# Fitting a minibinder to a SnoaL-like domain

How do you grip a surface with so little to hold? The site on this SnoaL-like domain-containing protein from Chlamydomonadales is rich in alanine and glycine, which offer little beyond methyl groups and backbone. Arginines and glutamates lie alongside them, so a binder must cover nonpolar surface while accommodating both kinds of charge.

Target sequence: MESARKLAEDWVAAWNARDLDAVMSHYSPEVVFESPRVAAAFHATGGQVGSPDGVLRGLGALRQYFAQGISALPGLRLELQQVLEGPPGGWYGVQYTRETGAMVLETLRLAAAAGQAAAGEVAAAGQAEGDESGGSRSGGAGVQGRQLIVEARVFYEQVC

Starting binder, an 88-residue helical minibinder: MDRDRDRAARAAFLDEVLFLVAIAGVAAGGLDSREARRAARERVERELSELFERFLRQQPDWTDEERREFVREVLSRLEIRDNRAKLR

Co-folded model of the target and the binder:
Amino acid sequence: MESARKLAEDWVAAWNARDLDAVMSHYSPEVVFESPRVAAAFHATGGQVGSPDGVLRGLGALRQYFAQGISALPGLRLELQQVLEGPPGGWYGVQYTRETGAMVLETLRLAAAAGQAAAGEVAAAGQAEGDESGGSRSGGAGVQGRQLIVEARVFYEQVC
Amino acid sequence: MDRDRDRAARAAFLDEVLFLVAIAGVAAGGLDSREARRAARERVERELSELFERFLRQQPDWTDEERREFVREVLSRLEIRDNRAKLR
Repeated sequence: MESARKLAEDWVAAWNARDLDAVMSHYSPEVVFESPRVAAAFHATGGQVGSPDGVLRGLGALRQYFAQGISALPGLRLELQQVLEGPPGGWYGVQYTRETGAMVLETLRLAAAAGQAAAGEVAAAGQAEGDESGGSRSGGAGVQGRQLIVEARVFYEQVC
Repeated sequence: MDRDRDRAARAAFLDEVLFLVAIAGVAAGGLDSREARRAARERVERELSELFERFLRQQPDWTDEERREFVREVLSRLEIRDNRAKLR
């Protein structure tokens, strides 16, 4: 819970700074992002923004969408309200308000960074884990506990 | 009418309308023909009209005056040049 709240605080701060690189640093290369606004943008722009099913996959598509949103919304501002613990499997809810007064919930699934998993040291975790871990028990050295968003869904107050 | 539930629904709707107008404007900025820009404007107008219809249908307790006042408020905040939306 405490690490998820830290992530949410940093994520909101990144959006409010309009720092796209900092925003994107929270996402996994394998991210699946879903929002009704992605689908709505697709239809309103004739396919130039978003996707028809409201789903964006991978950092490239997500970064482009976020860049377009930052460019389009100079008043964009988020105020974090709370972080909710979700079901097992790394699920959390991040609830915030927008500058428009809209209440937004993003459900996020957090998982260890792909680079940690791809190090090949996972099978030898007892050998390589001790590098920098203050927690010393998992994760992979020095990058233990680095959590990335692998799934995200956005919900707005009103009819679905 | 200004209940907490109504306020939240109005805010979410305004946020969506502002987003769609803004993102469509950015997308249209990349178009270089008059015909393409006209088609983009018509598409946005159609999508906004459908959005307004759906939202207002979900507010059965509103009077016709309340509906008109809300539409005017949203349009004034958007500075939409073409006010030929079906709500007029």

All structures and outcomes here were computed, and every statement about binding rests on a prediction rather than a measurement.

In the starting model, the binder's first helix made most of the contacts. Its D15 formed salt bridges with target R37 and R98, while its F19, L20 and I23 covered the neighboring helical surface. The second helix reached target H43, A44, G46 and V159. Each candidate was built from the best design so far, called the template, and compared with it.

## A12->Y and R43->S

This candidate, with A12->Y in the first helix and R43->S in the second, scored below the template. The tyrosine reached target Y156, but serine only grazed target A44 and G46, where arginine had rested. Binder I23 and Q58 also lost contact with target A41 and V159, respectively. Either mutation could have been responsible, and neither was kept.

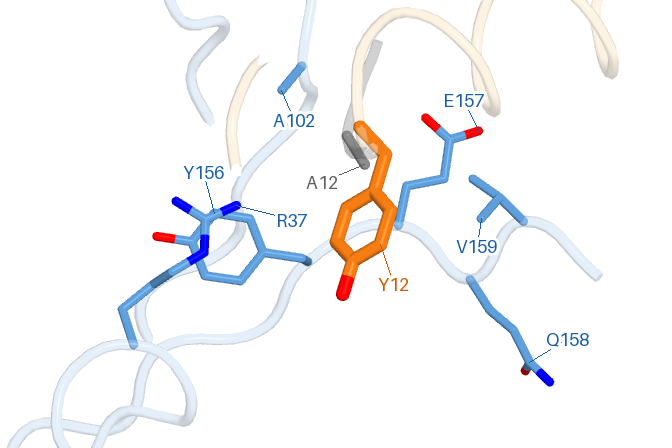
A12->Y near target R37, Y156 and E157, with the old side chain in gray, the new one in orange and target residues in blue. In every panel, a dashed line is a polar contact in that particular model; the discussion ignores those that don't recur across predictions.

## A24->S

A24->S, in the first helix, left predicted binding about the same. Both residues merely brushed target A44 and T45, and the added hydroxyl found no steady partner there. Binder I23 slipped away from target A41 without evident cost. The template stayed.

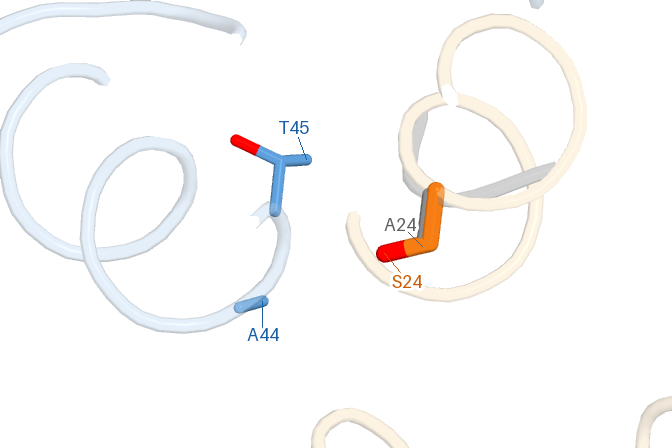
A24->S beside target A44 and T45.

## F55->L

In the second helix, F55->L underperformed in silico and was dropped. Neither side chain held a consistent target contact, but binder Q58 lost its contact with target V159. The larger ring may help position this end of the helix.

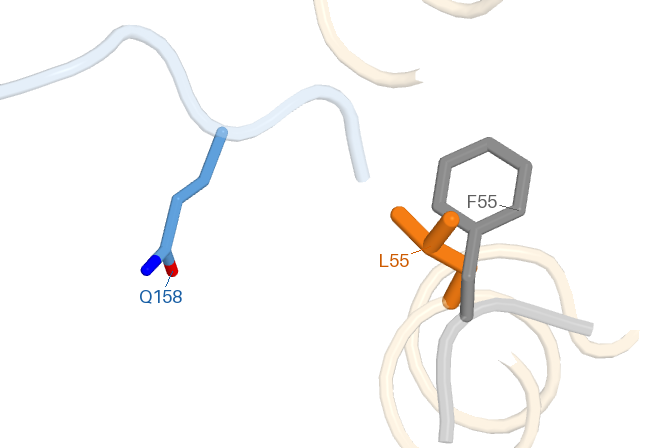
F55->L with target Q158.

## R81->Q

R81->Q, in the third helix, was predicted to boost binding. Arginine had made no lasting contact, and glutamine only skimmed target L73, while elsewhere binder A12 settled against target E157. Removing a positive charge may have helped, though the contacts do not establish why. This candidate became the template.

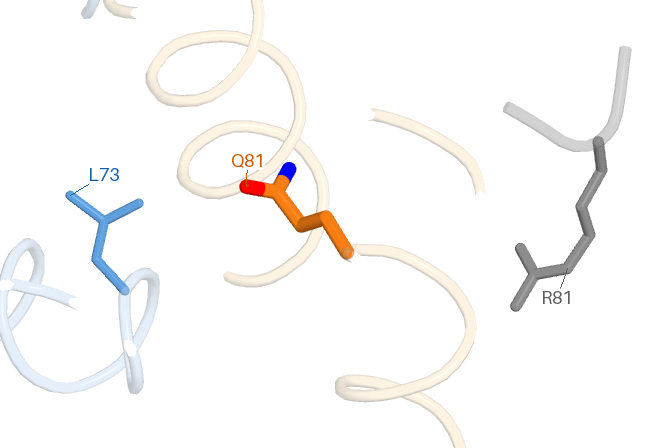
R81->Q near target L73, with the old binder superimposed on the new pose.

## A9->L and A12->F

Pairing A9->L with A12->F in the first helix gave weaker predicted binding. Leucine made fuller contact with target V159 than alanine had, and phenylalanine traded target E157 for Y156 and V159. Added nonpolar contact was therefore no guarantee of improvement, and the pair was discarded. Both candidates with an aromatic at binder position 12 fell short, but each carried a second mutation.

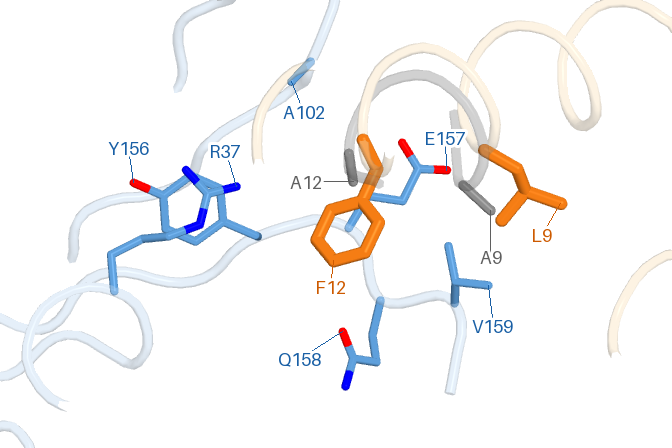
A9->L and A12->F near target Y156, E157 and V159.

## A11->V and F55->L

A11->V in the first helix, combined with F55->L in the second, was expected to hurt. Valine kept alanine's contact with target G101 and added A102. In this template, binder F55 lay against target V159, a contact leucine did not maintain. Since F55->L had already underperformed alone, valine's own effect remained unclear. Neither was adopted.

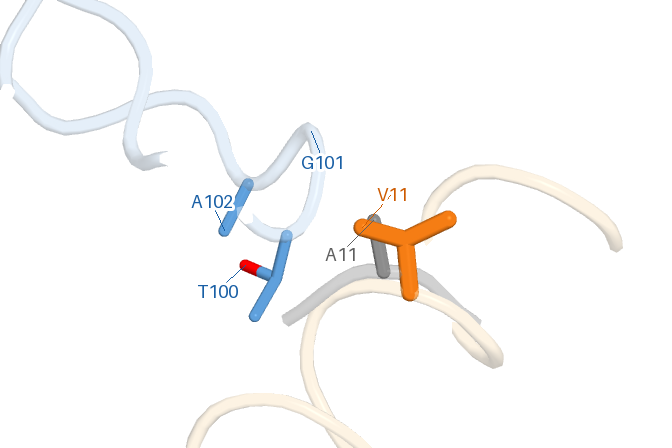
A11->V beside target T100, G101 and A102.

## F13->H

The first-helix mutation F13->H scored far below the template and was set aside. Phenylalanine had only a glancing contact with target V159, and histidine had no consistent one. That seems too little to explain the drop. The more polar ring may instead have disturbed the binder's own packing.

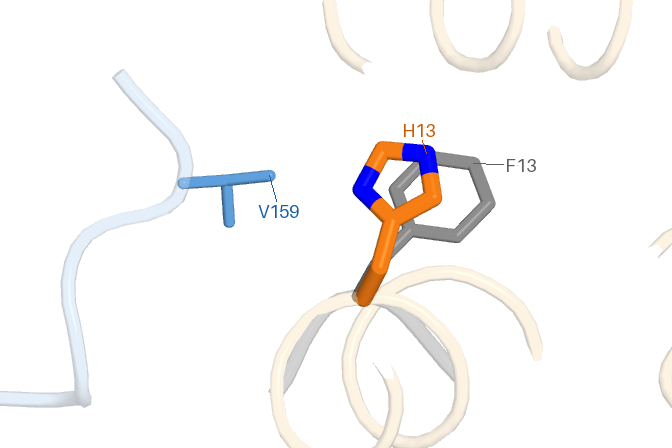
F13->H near target V159.

## E47->Y and L48->I

Together, E47->Y and L48->I in the second helix outperformed the template in silico. Glutamate had touched target A44, whereas tyrosine covered both H43 and A44, as a flat ring could be expected to do on a shallow surface. Neither residue at binder position 48 engaged the target.

Binder L20 also gained target A41, and binder R43 formed a hydrogen bond to the backbone of target H43. Tyrosine offers the more visible explanation, but the mutations were not separated here. Both entered the template.

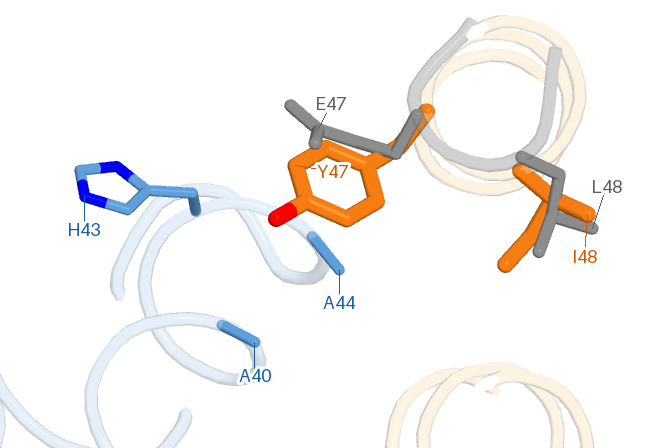
E47->Y and L48->I near target A40, H43 and A44.

## L18->T

Predicted binding was much weaker with L18->T in the first helix, so leucine stayed. It had lightly touched target L73 and T100, and threonine retained only the former. Binder A8 lost target E157, binder L20 lost target A41, and the hydrogen bond from binder R43 disappeared. Such scattered losses suggest that threonine, smaller and less favorable in a helix, unsettled the whole binding face.

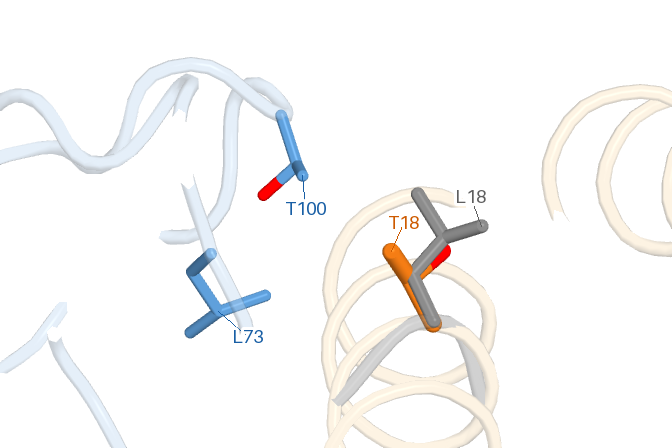
L18->T near target L73 and T100.

## L20->Q and Y47->E

L20->Q in the first helix and Y47->E in the second were together predicted to diminish binding sharply. The candidate could not be placed reliably on the target and was discarded. In the template, leucine covered target A40 and A41, and tyrosine covered H43 and A44. Earlier designs had docked with glutamate at binder position 47, which casts suspicion on the polar glutamine facing alanines, without proving it responsible.

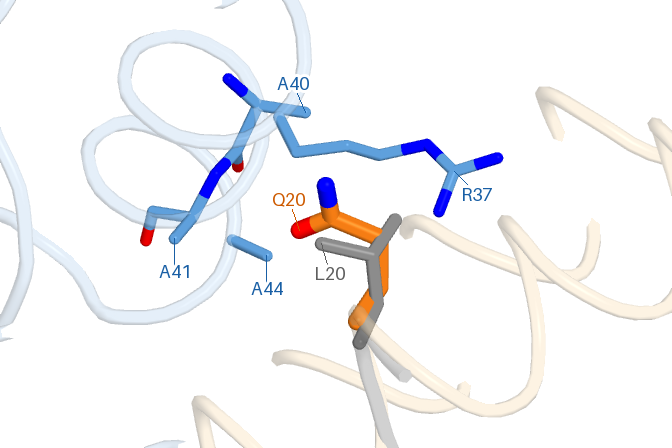
L20->Q near target R37, A40, A41 and A44, with the variant superimposed on the earlier design's pose.

## R43->H

With R43->H in the binder's second helix, the candidate scored level with the template. Histidine gave up target G46 but preserved the contact with A44 and the hydrogen bond to the backbone of target H43. Arginine's length and charge thus appeared dispensable, although the template retained it.

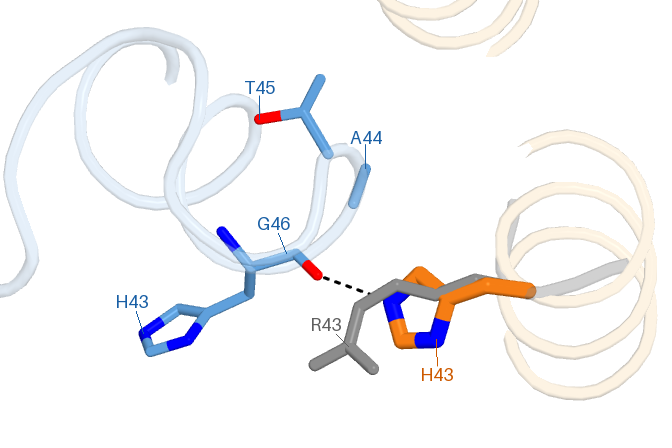
Binder mutation R43->H beside target H43, A44 and G46.

## R84->E

Reversing a third-helix charge with R84->E made no clear difference in silico. Neither residue made sustained contact with the target, which probably explains the tolerance. The template was unchanged.

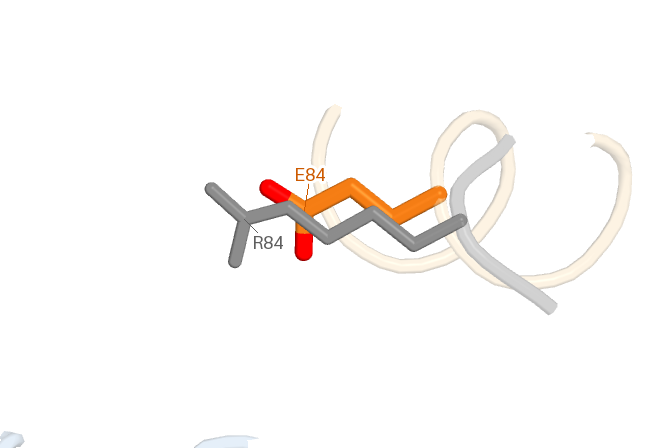
R84->E, with no target residue close enough to be drawn.

## Q58->V

Q58->V, at the end of the second helix, scored below the template. Both residues contacted target C160, but the backbone hydrogen bond between binder R43 and target H43 was lost. Valine's branching may suit this helix less well, though the local contacts do not explain the result. Glutamine was kept.

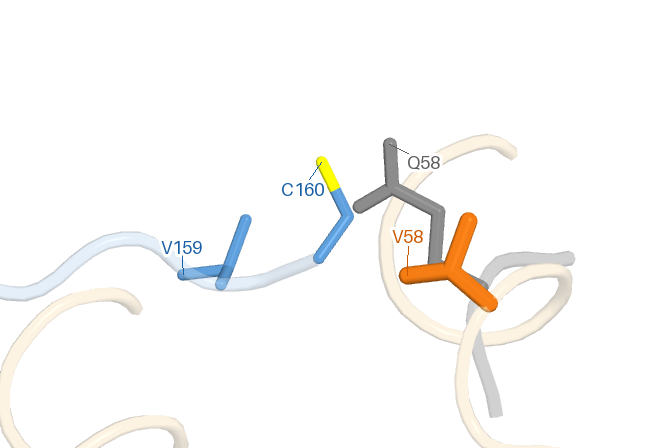
Q58->V beside target V159 and C160.

## Y47->D

The second-helix mutation Y47->D was expected to hurt binding and was not retained. Aspartate scarcely reached target H43 and A44, which tyrosine had covered. Binder L20 lost target A41 and binder R43 lost G46, while new contacts from binder I23 to target A41 and binder D15 to target R98 did not compensate. A short, charged side chain seems a poorer cover for this patch than a ring.

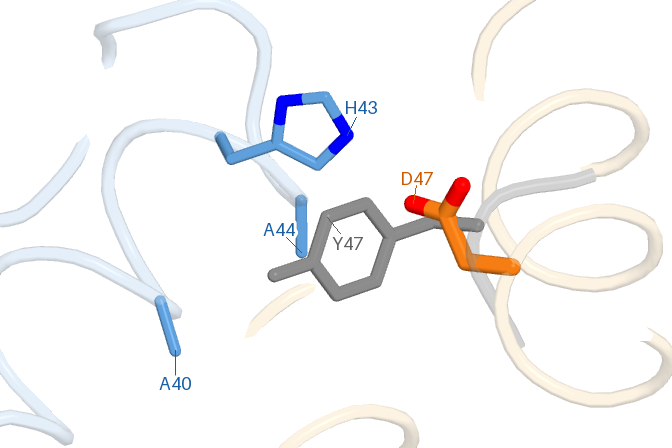
Y47->D near target A40, H43 and A44.

## V44->L

Predicted binding held roughly steady with V44->L in the second helix. Both side chains sat at the fringe of target A44. The hydrogen bond from binder R43 vanished here too, suggesting that it was not essential. The template kept valine.

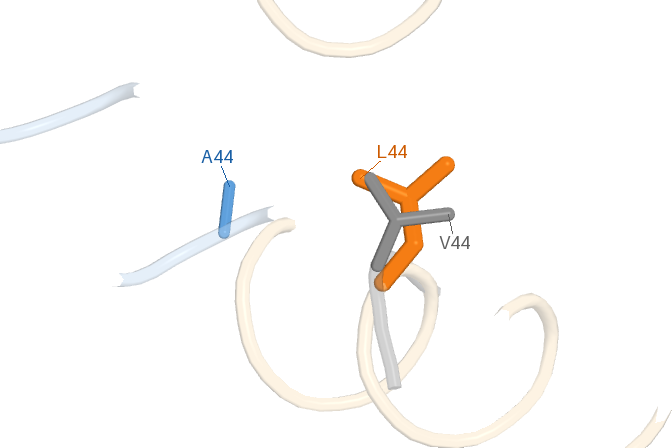
Binder mutation V44->L near target A44.

## F19->A and R88->Q

Combining F19->A in the first helix with R88->Q at the binder's tail gave a candidate that greatly underperformed in silico. It had no dependable docking arrangement and was dropped. Phenylalanine had nestled among target R37, A41 and Y65, a space alanine could hardly fill. Arginine had contacted target P74 and hydrogen-bonded to the backbone of S71. Either loss could have mattered.

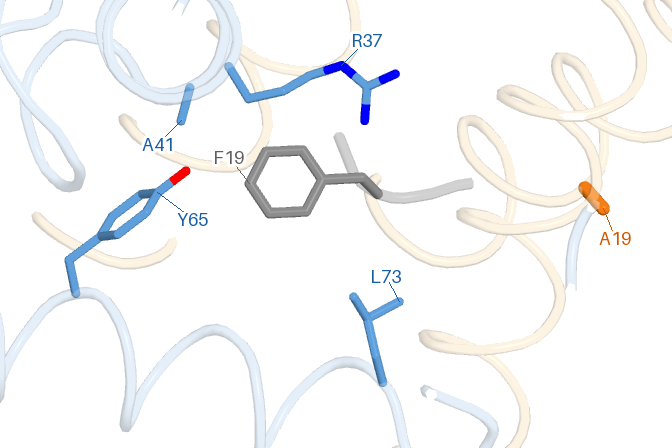
F19->A near target R37, A41, Y65 and L73, with the variant superimposed on the earlier design's pose.

## The resulting design

The best design carried R81->Q, E47->Y and L48->I. It scored far above the starting binder and had a confidently predicted interface.

Final sequence: MDRDRDRAARAAFLDEVLFLVAIAGVAAGGLDSREARRAARERVERYISELFERFLRQQPDWTDEERREFVREVLSRLEIQDNRAKLR

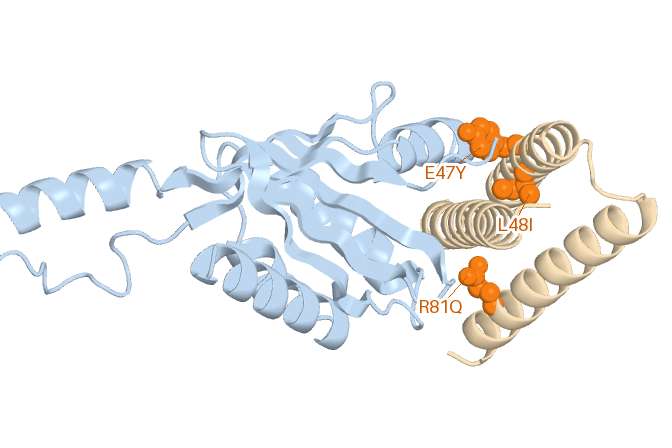
The final complex, with the target in pale blue, the binder in pale orange and side chains that differ from the start as orange spheres.

## What this target wants

The predictions favor a largely nonpolar first helix, with an aromatic at binder position 19 against target R37, A41 and Y65, and aliphatic residues at 20 and 23 against target A40, A41, V49 and Q68. Beside them, binder D15 pairs with target R37 and R98, despite the nearby like charge of E99. These roles come from the modelled contacts, since none of these positions was mutated alone.

On the second helix, the predictions favor tyrosine over aspartate at 47, facing target H43 and A44, and phenylalanine over leucine at 55, near target V159. Binder position 43 accepts arginine or histidine. Glutamine is preferred to valine at 58 and to arginine at 81, while the binder's R88 reaches target S71 and P74.

The models argue most strongly against polar replacements for binder F13 and L18, even though both make little direct contact. They also give no encouragement to added bulk at binder positions 9, 11 and 12, although those mutations were only tested in pairs. Overall, the predictions favor covering the target's small residues while preserving the hydrophobic side chains that appear to support the binding face.